# A nanobody at the surface of an acyl carrier protein

The binder covered one face of an acyl carrier protein from Bacillota: an exposed helix and the neighboring run of loops and short helices, where hydrophobic side chains lay beside acidic ones. All structures and binding outcomes here came from computational prediction rather than measurement.

Target sequence: MRNKILQILKENVFELLNKDIDENTKLISTGYLESFDVINLITLFEKEFNIDIKLEEIELSSFETVIAMEELIKYYVK

Starting nanobody: QVQLVESGGGLVQAGGSLRLSCGASGTVSRIAFLGWYRQASGKQRELVASIFLPDYKEYADSVKGRFTISRDNAKNTVYLQMNSLKPEDTAVYYCKAEVIRRYEVYDYWGQGTQVTVSS

Co-folded model of the target and the binder:
């Protein structure tokens, strides 16, 4: 799961294309992810993992790191 | 199909206040972003204030402490409370929604409402 999330980030977030990131890299507080990127990531995660994320339940901190994103996705995966 | 309709613009004296409203009509289920933008004559459209996801609000530096964005999900309406207005706040104000639908993001814009602040 983590490697797939890393792949999605590197393929779809221009700021991250040439950066060496891991599962603990801060992505929101650094400014690497903007609101547009987070919205796109939600759509990509829903498609890749076949989940339906409830927007009213999301915190921006769920996108701070790959570990946080993995925890978000696991909450919706059965 | 979503339509956004702004209201509450007008002419106001410097130091005054206005409250803009943006009502969403049609089928709106998954709004990820609600924002107010403005465009002064001869300038590029700029973000003024936004609500991202349920509780992340952001403001342009020029309006911090004077403007407040809020929303009423029951009415599908977003508001911009504008206090201590200045002549440089004169612009057409636009409402924007970014909606997630079936793995895609759709942008919707209102038609704009004129705000004029006289000295």
């Amino acid at each position: 799961m983590r490697n797939k999330i890393l792949q999605i980030l590197k393929e779809n977030v221009f700021e991250l294309l040439n950066k060496d990131i891991d599962e603990n890299t801060k992505l929101i507080s650094t400014g690497y992810l903007e609101s547009f990127d987070v919205i796109n990531l939600i759509t990509l995660f829903e498609k890749e993992f076949n989940i339906d994320i409830k927007l009213e339940e999301i915190e921006l901190s769920s996108f701070e790191t790959v570990i946080a994103m993995e925890e978000l996705i696991k909450y919706y995966v059965k | 199909q979503v339509q956004l309709v702004e209201s509450g613009g007008g002419l106001v004296q410097a130091g005054g206040s206005l409250r803009l409203s943006c009502g969403a009509s049609g089928t709106v289920s998954r709004i990820a972003f609600l924002g107010w933008y403005r465009q002064a004559s001869g300038k590029q459209r700029e973000l003024v204030a936004s609500i991202f996801l349920p509780d992340y609000k952001e403001y342009a530096d020029s309006v911090k402490g004077r403007f407040t964005i809020s929303r009423d999900n029951a009415k599908n309406t977003v508001y911009l409370q504008m206090n201590s207005l200045k002549p440089e706040d004169t612009a057409v104000y636009y409402c924007k929604a970014e909606v997630i639908r079936r793995y895609e993001v759709y942008d919707y814009w209102g038609q704009g409402t004129q705000v004029t602040v006289s000295s």

Residues are numbered sequentially along each chain, without an antibody numbering scheme. Every edit was made in the binder, and each round began from the best design so far, called the template.

## The target's helix from S35 to K47

The first round made V105L in CDR3, where valine rested against the target's I39. When this edit was modeled, the stability of the complex was essentially unaffected. Leucine reached the same residue, so its extra carbon apparently added little, and valine stayed.

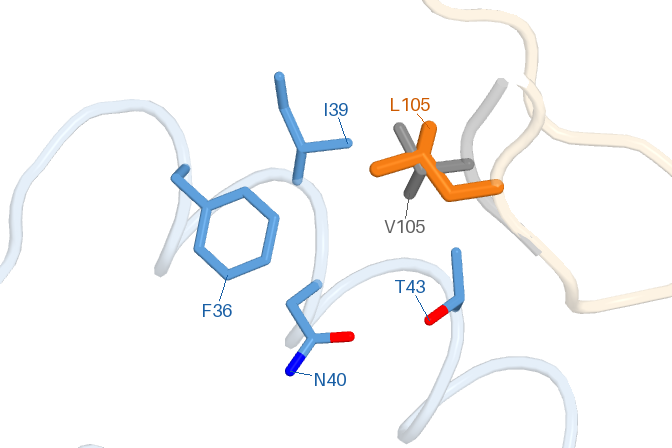
V105L beside target F36, I39, N40 and T43, with the old side chain gray, the new one orange and the target's residues blue. Only one of the repeated predictions is pictured each time, with dashes for its possible hydrogen bonds; the discussion ignores those that don't recur across predictions.

The second round combined R30Q and A32L in CDR1 with E98P and Y103N in CDR3. R30 had formed a salt bridge with target E46 and a hydrogen bond to the target's I53 backbone. A32 and E98 had touched target I39, and Y103 had lain against target E46 and K47. For this variant, we would expect binding far weaker than the template's. No reliable pose emerged, and it was dropped. Lost charge pairing, crowding or a proline-distorted loop could each have contributed.

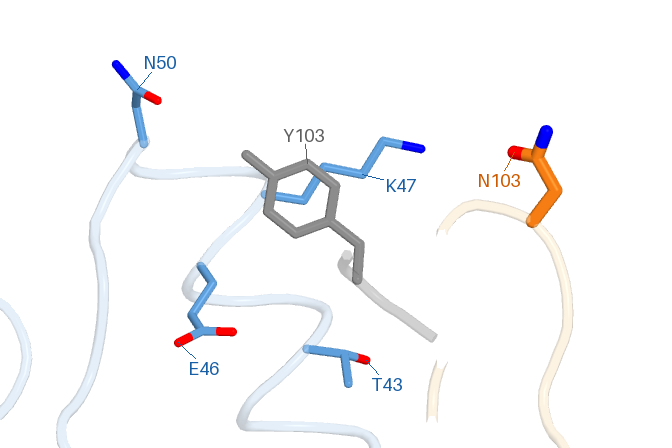
Y103N, laid onto the earlier design's pose, near target T43, E46, K47 and N50.

Next came F52L in CDR2, where phenylalanine contacted the target's S35, V38, I39 and L60. Under F52L, predicted binding was better, and the variant became the template. Leucine kept S35, V38 and I39 but gave up L60, while the binder's F33 gained contact with target S35. A smaller, flexible hydrophobic side chain may have let the binder settle more comfortably against the helix.

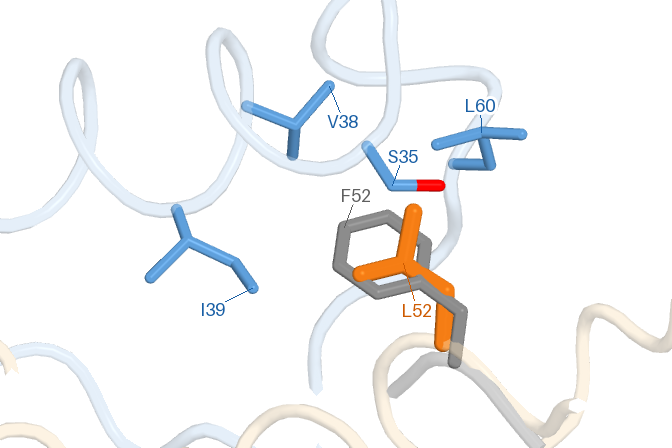
F52L among target S35, V38, I39 and L60.

## CDR2 and the target's stretch from L55 to F63

Round four paired P54R with D55S. Proline had touched target E56 and I58, whereas aspartate had no lasting contact. The variant behaved as an improved binder in the prediction, and both edits were carried forward. R54 lay along target E59, formed a salt bridge with it and made a backbone-to-backbone hydrogen bond with target I58. Binder L52 regained target L60, and binder L53 reached target I42 and F63.

Unlike proline, arginine has a backbone NH to donate, and both edits made the loop's charge more suitable for an acidic surface. This round alone could not divide the credit.

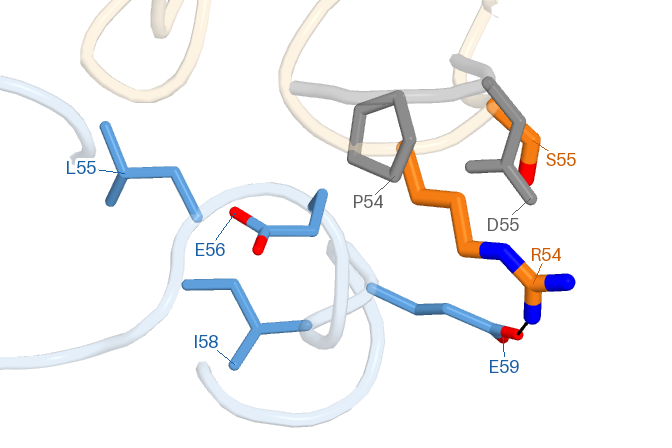
P54R and D55S near target L55, E56, I58 and E59.

Round five made L53F, R54K, Y56W and Y103I. On the target, L53 had contacted I42, I58 and F63, R54 had held I58 and E59, Y56 had touched L60, and Y103 had met E46 and K47. The predicted outcome was a binder far looser than the template, which stayed in place. W56 spread across more of the target, and F53 exchanged target F63 for V38, but K54 and I103 only brushed the surface. The broader aromatic coverage apparently could not make up for what was lost.

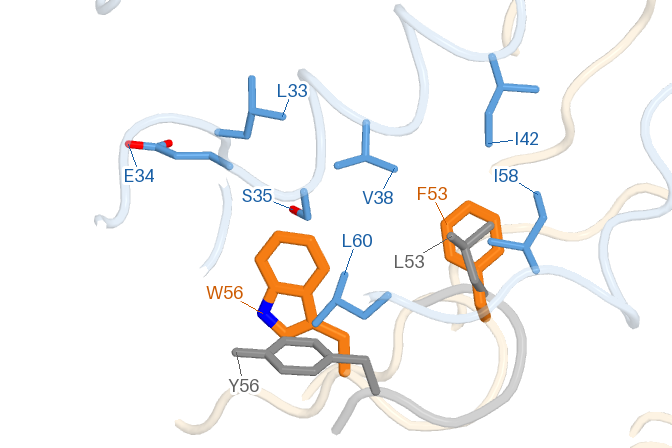
L53F and Y56W near target E34, S35, V38, I42, I58 and L60.

## CDR1 and its CDR2 neighbors

Round six made S29R in CDR1, where serine grazed target L55 and E56. Built from the template, this variant was predicted to bind neither more strongly nor more weakly, and it was not kept. Arginine found no persistent partner, suggesting that merely placing a positive charge near an acid was not enough.

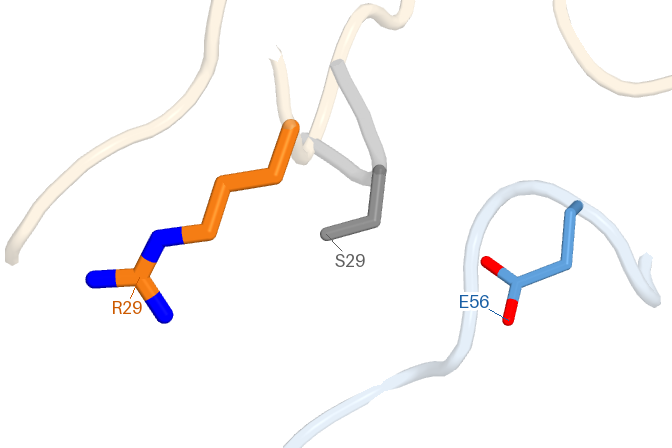
S29R near target E56.

Round seven joined F33L to R54Q. F33 had rested on target S35 and I39, and R54 had bonded to target I58 and E59. When the pair was modeled, the complex was about as stable as before, so the template stood. L33 kept only I39, and binder L53 lost target I42 and F63. Q54 instead hydrogen-bonded to the target's L55 backbone and touched E56, while binder L52 picked up target V38. These contacts may have compensated for the missing salt bridge.

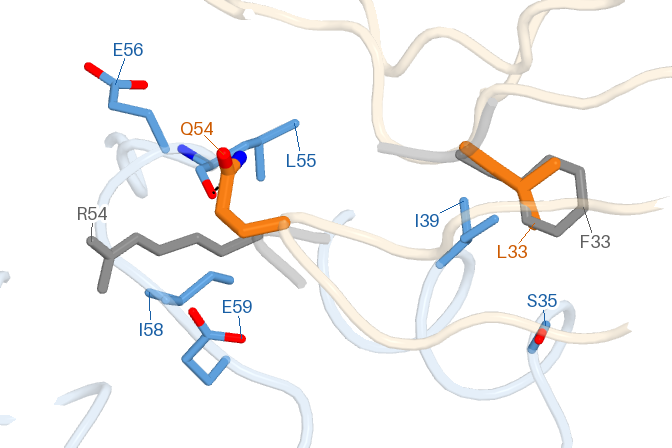
R54Q and F33L near target S35, I39, L55, E56, I58 and E59.

Round eight changed the same positions with F33E and R54P, replacing the ring against target S35 and I39 and the arginine at target I58 and E59. For this variant, we would expect much weaker binding than the template's. It gave no trustworthy pose and was discarded. A carboxylate beside hydrophobic I39 and a proline unable to donate a hydrogen bond were both plausible causes.

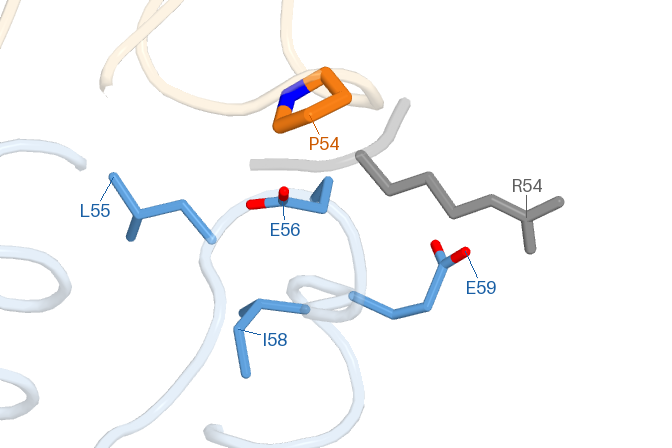
R54P near target L55, E56, I58 and E59.

Round nine made F33V alone, again replacing the ring that touched target S35 and I39. Under this edit, computed binding was worse, and phenylalanine stayed. Valine kept only I39. Binder L53 lost target I42 and F63, and binder R54 lost its backbone bond. The ring may have helped position CDR2, although similar losses were tolerated with F33L and R54Q, so the contacts did not fully explain the result.

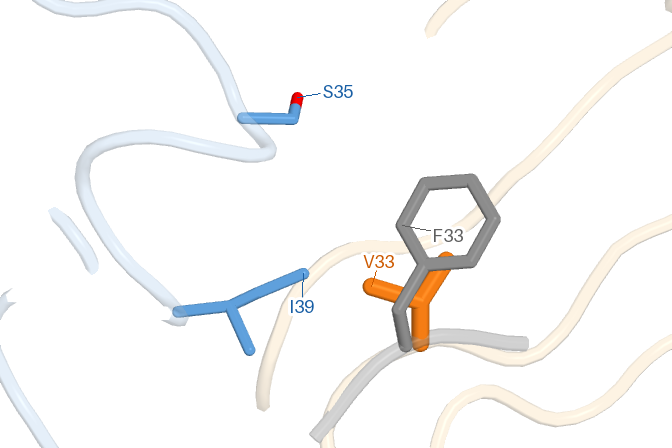
F33V beside target S35 and I39.

Round ten combined V28T, S29R, E98Q and R101L. V28 and R101 had no lasting target contacts, S29 grazed target L55 and E56, and E98 touched target I39. The variant behaved as an improved binder in the model and became the template. R29 now formed a salt bridge with target E56, which binder R54 also touched. Q98 kept I39, binder F33 lost it, and T28 and L101 made no consistent contact.

The salt bridge and the removal of an acid beside I39 may both have helped. Since S29R alone had made little difference, the gain could be assigned only to the combination.

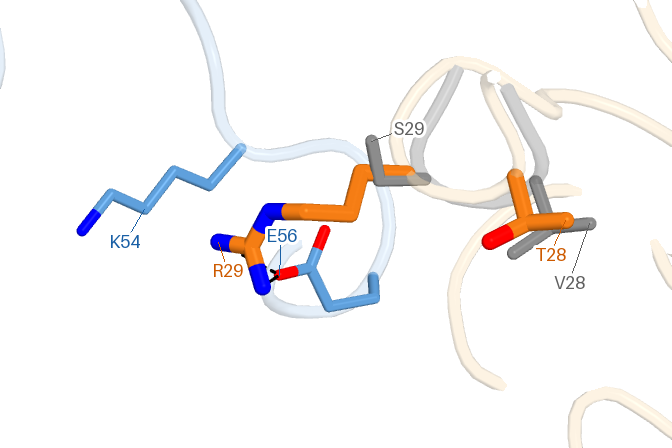
S29R and V28T near target K54 and E56.

## Around the target's E59 and I39

Round eleven made R54P by itself. Arginine had lain against target E56, E57 and E59, with its salt bridge to E59 and backbone bond to I58. The predicted outcome was a far looser binder, and arginine stayed. Proline touched E56 and I58 but formed neither bond. Binder L52 also lost target L60, and binder L53 lost target I42 and F63. This isolated edit suggested that position 54 both supplied polar bonds and helped seat its hydrophobic neighbors.

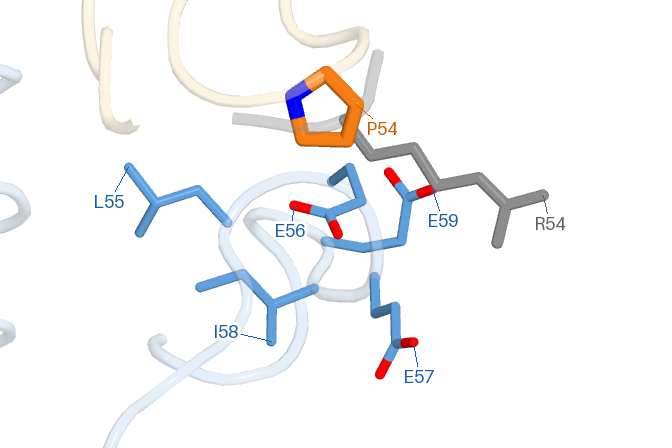
R54P near target L55, E56, E57, I58 and E59.

Round twelve made S55H, replacing a serine that in this template hydrogen-bonded to target E59. Built from the template, the variant was predicted to be the weaker binder and was set aside. Histidine only skimmed E59, probably because its larger ring could not reproduce the short hydroxyl bond.

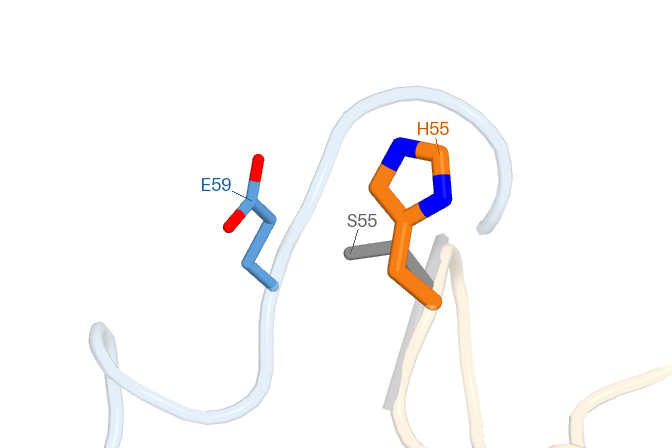
S55H beside target E59.

Round thirteen made V105I, where valine still touched target I39. When it was modeled, the complex was neither appreciably stabilized nor destabilized, and valine stayed. Isoleucine reached target F36, N40 and T43 as well as I39. As with leucine, extra hydrophobic bulk here seemed to offer little.

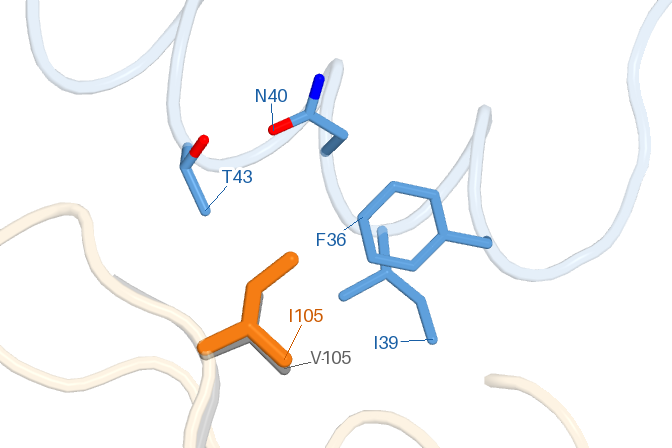
V105I among target F36, I39, N40 and T43.

## Across the CDR loops

Round fourteen paired R54N with Y103G. R54 had spanned target E56 through E59, and Y103 had rested against target E46 and K47. For this variant, we would expect far weaker binding, and neither edit was kept. N54 made only fleeting contact with target L55 and E56, and binder S55 lost its bond to target E59. G103 made a backbone hydrogen bond to K47 but had no side chain to pack. Loosening both ends of the interface probably outweighed that bond.

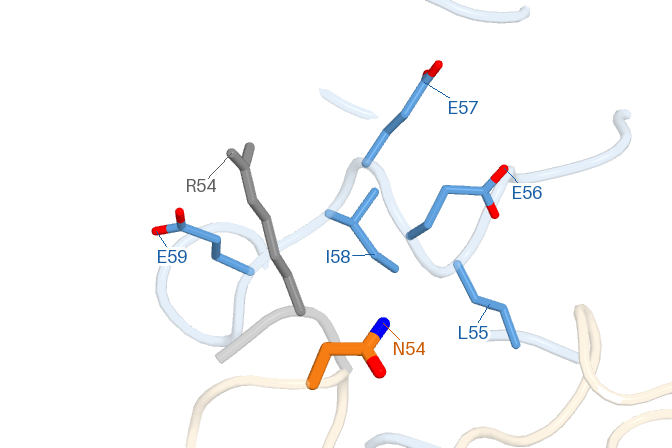
R54N near target L55, E56, E57, I58 and E59.

Round fifteen made R30V, A32P, S55R and Y56S. R30 had formed salt bridges with target E46 and D52 and bonded to the target's I53 backbone. A32 had touched target I39, S55 had bonded to target E59, and Y56 had contacted target L60. Under these edits, predicted binding was much worse, and the template stood. No dependable pose was found, so no single cause could be identified, though valine could not have supplied R30's polar interactions.

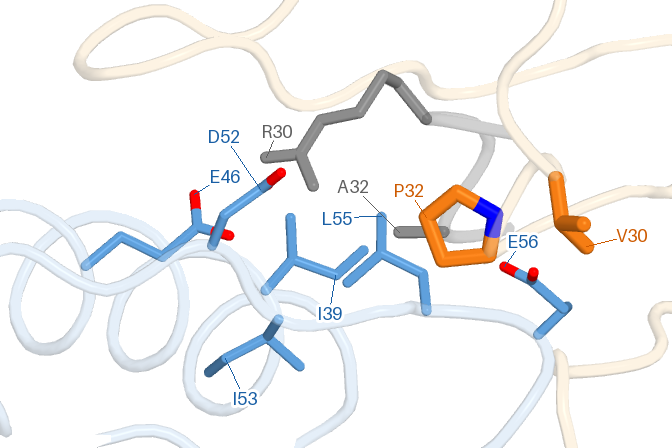
R30V and A32P, laid onto the earlier design's pose, near target I39, E46, D52 and I53.

Round sixteen combined L53I and R54H. Leucine had contacted target I42, I58 and F63, next to arginine's bonds with target I58 and E59. The variant behaved as a severely compromised binder in the prediction and was dropped. Binder I53 kept only I58, and H54 made just a hydrogen bond to E59. Isoleucine branches closer to the backbone than leucine, which may have limited its reach, but the histidine could also have shifted the loop.

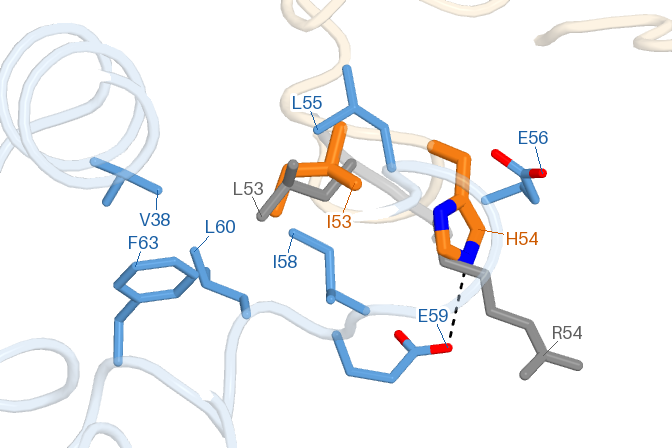
R54H and L53I near target E56, I58, E59, L60 and F63.

Round seventeen made L52F and Y103S. L52 had touched target S35, I39 and L60, and Y103 had lain against target E46 and K47. The predicted outcome was a looser binder, so the template stayed. F52 added target V38, but binder L53 lost target I42, and S103 scarcely reached target T43 and K47. This agreed with the earlier preference for leucine at 52, although losing tyrosine may also have mattered.

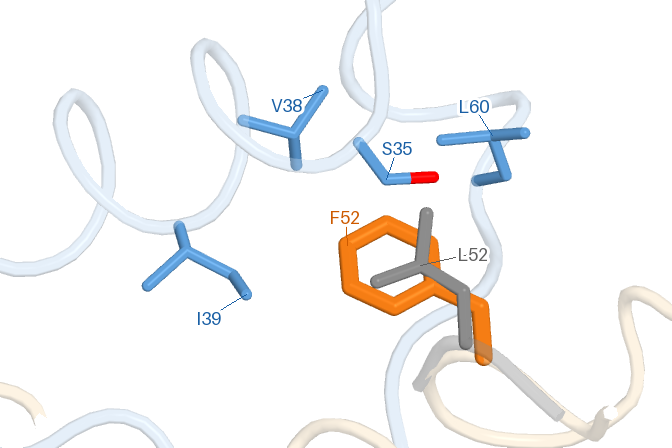
L52F among target S35, V38, I39 and L60.

Round eighteen made L53F, R54K, Q98L and V105W. L53 had contacted target I42, I58 and F63, R54 had spanned target E56 through E59, and Q98 and V105 had both touched target I39. Built from the template, this variant was predicted to be much the weaker binder and was not kept. On the target, F53 gained V38 and L60 but lost F63, W105 added F36, and L98 only grazed I39. K54 formed no salt bridge, and binder S55 lost its hydrogen bond. As in round five, keeping a positive charge did not preserve arginine's interactions, though the accompanying L53F may have displaced the loop.

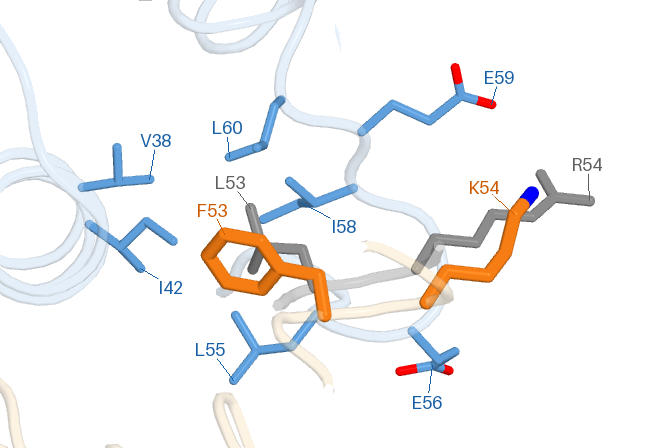
L53F and R54K near target V38, I42, E56, I58, E59 and L60.

## What the target wants from a binder

The best design overall came from round ten and carried V28T, S29R, F52L, P54R, D55S, E98Q and R101L. Its interface was modeled with confidence, and it was predicted to bind far better than the starting nanobody.

Final nanobody: QVQLVESGGGLVQAGGSLRLSCGASGTTRRIAFLGWYRQASGKQRELVASILLRSYKEYADSVKGRFTISRDNAKNTVYLQMNSLKPEDTAVYYCKAQVILRYEVYDYWGQGTQVTVSS

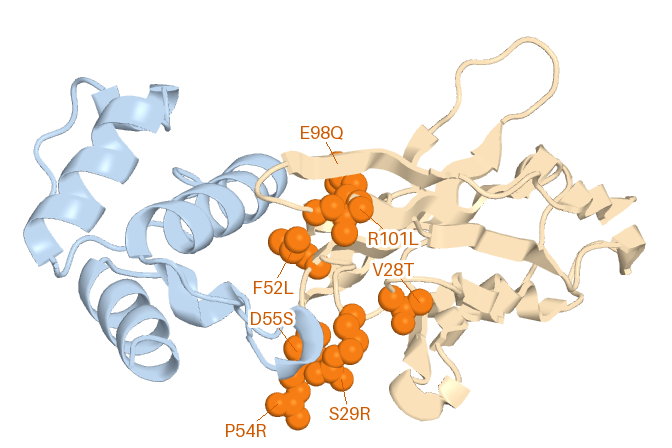
The whole final complex, with the target pale blue, the binder pale orange and the side chains that differ from the start shown as orange spheres.

The predictions favored moderately sized hydrophobic side chains at the center. Binder L52 covered target S35, I39 and L60, while binder L53 reached target I42, I58 and F63. Binder A32, Y56 and I100 completed this patch, and phenylalanine at 33 fared better than valine.

At the acidic rim, the predictions favored well-placed hydrogen-bond donors: binder R54 against target I58 and E59, and a small serine at 55 beside E59. Glutamine at 54 was tolerated alongside F33L. Binder R30 paired with target E46 and D52, and Y103 lay against target E46 and K47, although neither was edited alone. R29 paired with target E56 only in the company of other edits.

The predictions argued against proline at 54, histidine at 55, and combinations that replaced R30, L53 or Y103. Extra bulk at 105 brought no benefit. Designs fared best when CDR2 kept its hydrophobic fit and its polar bonds together.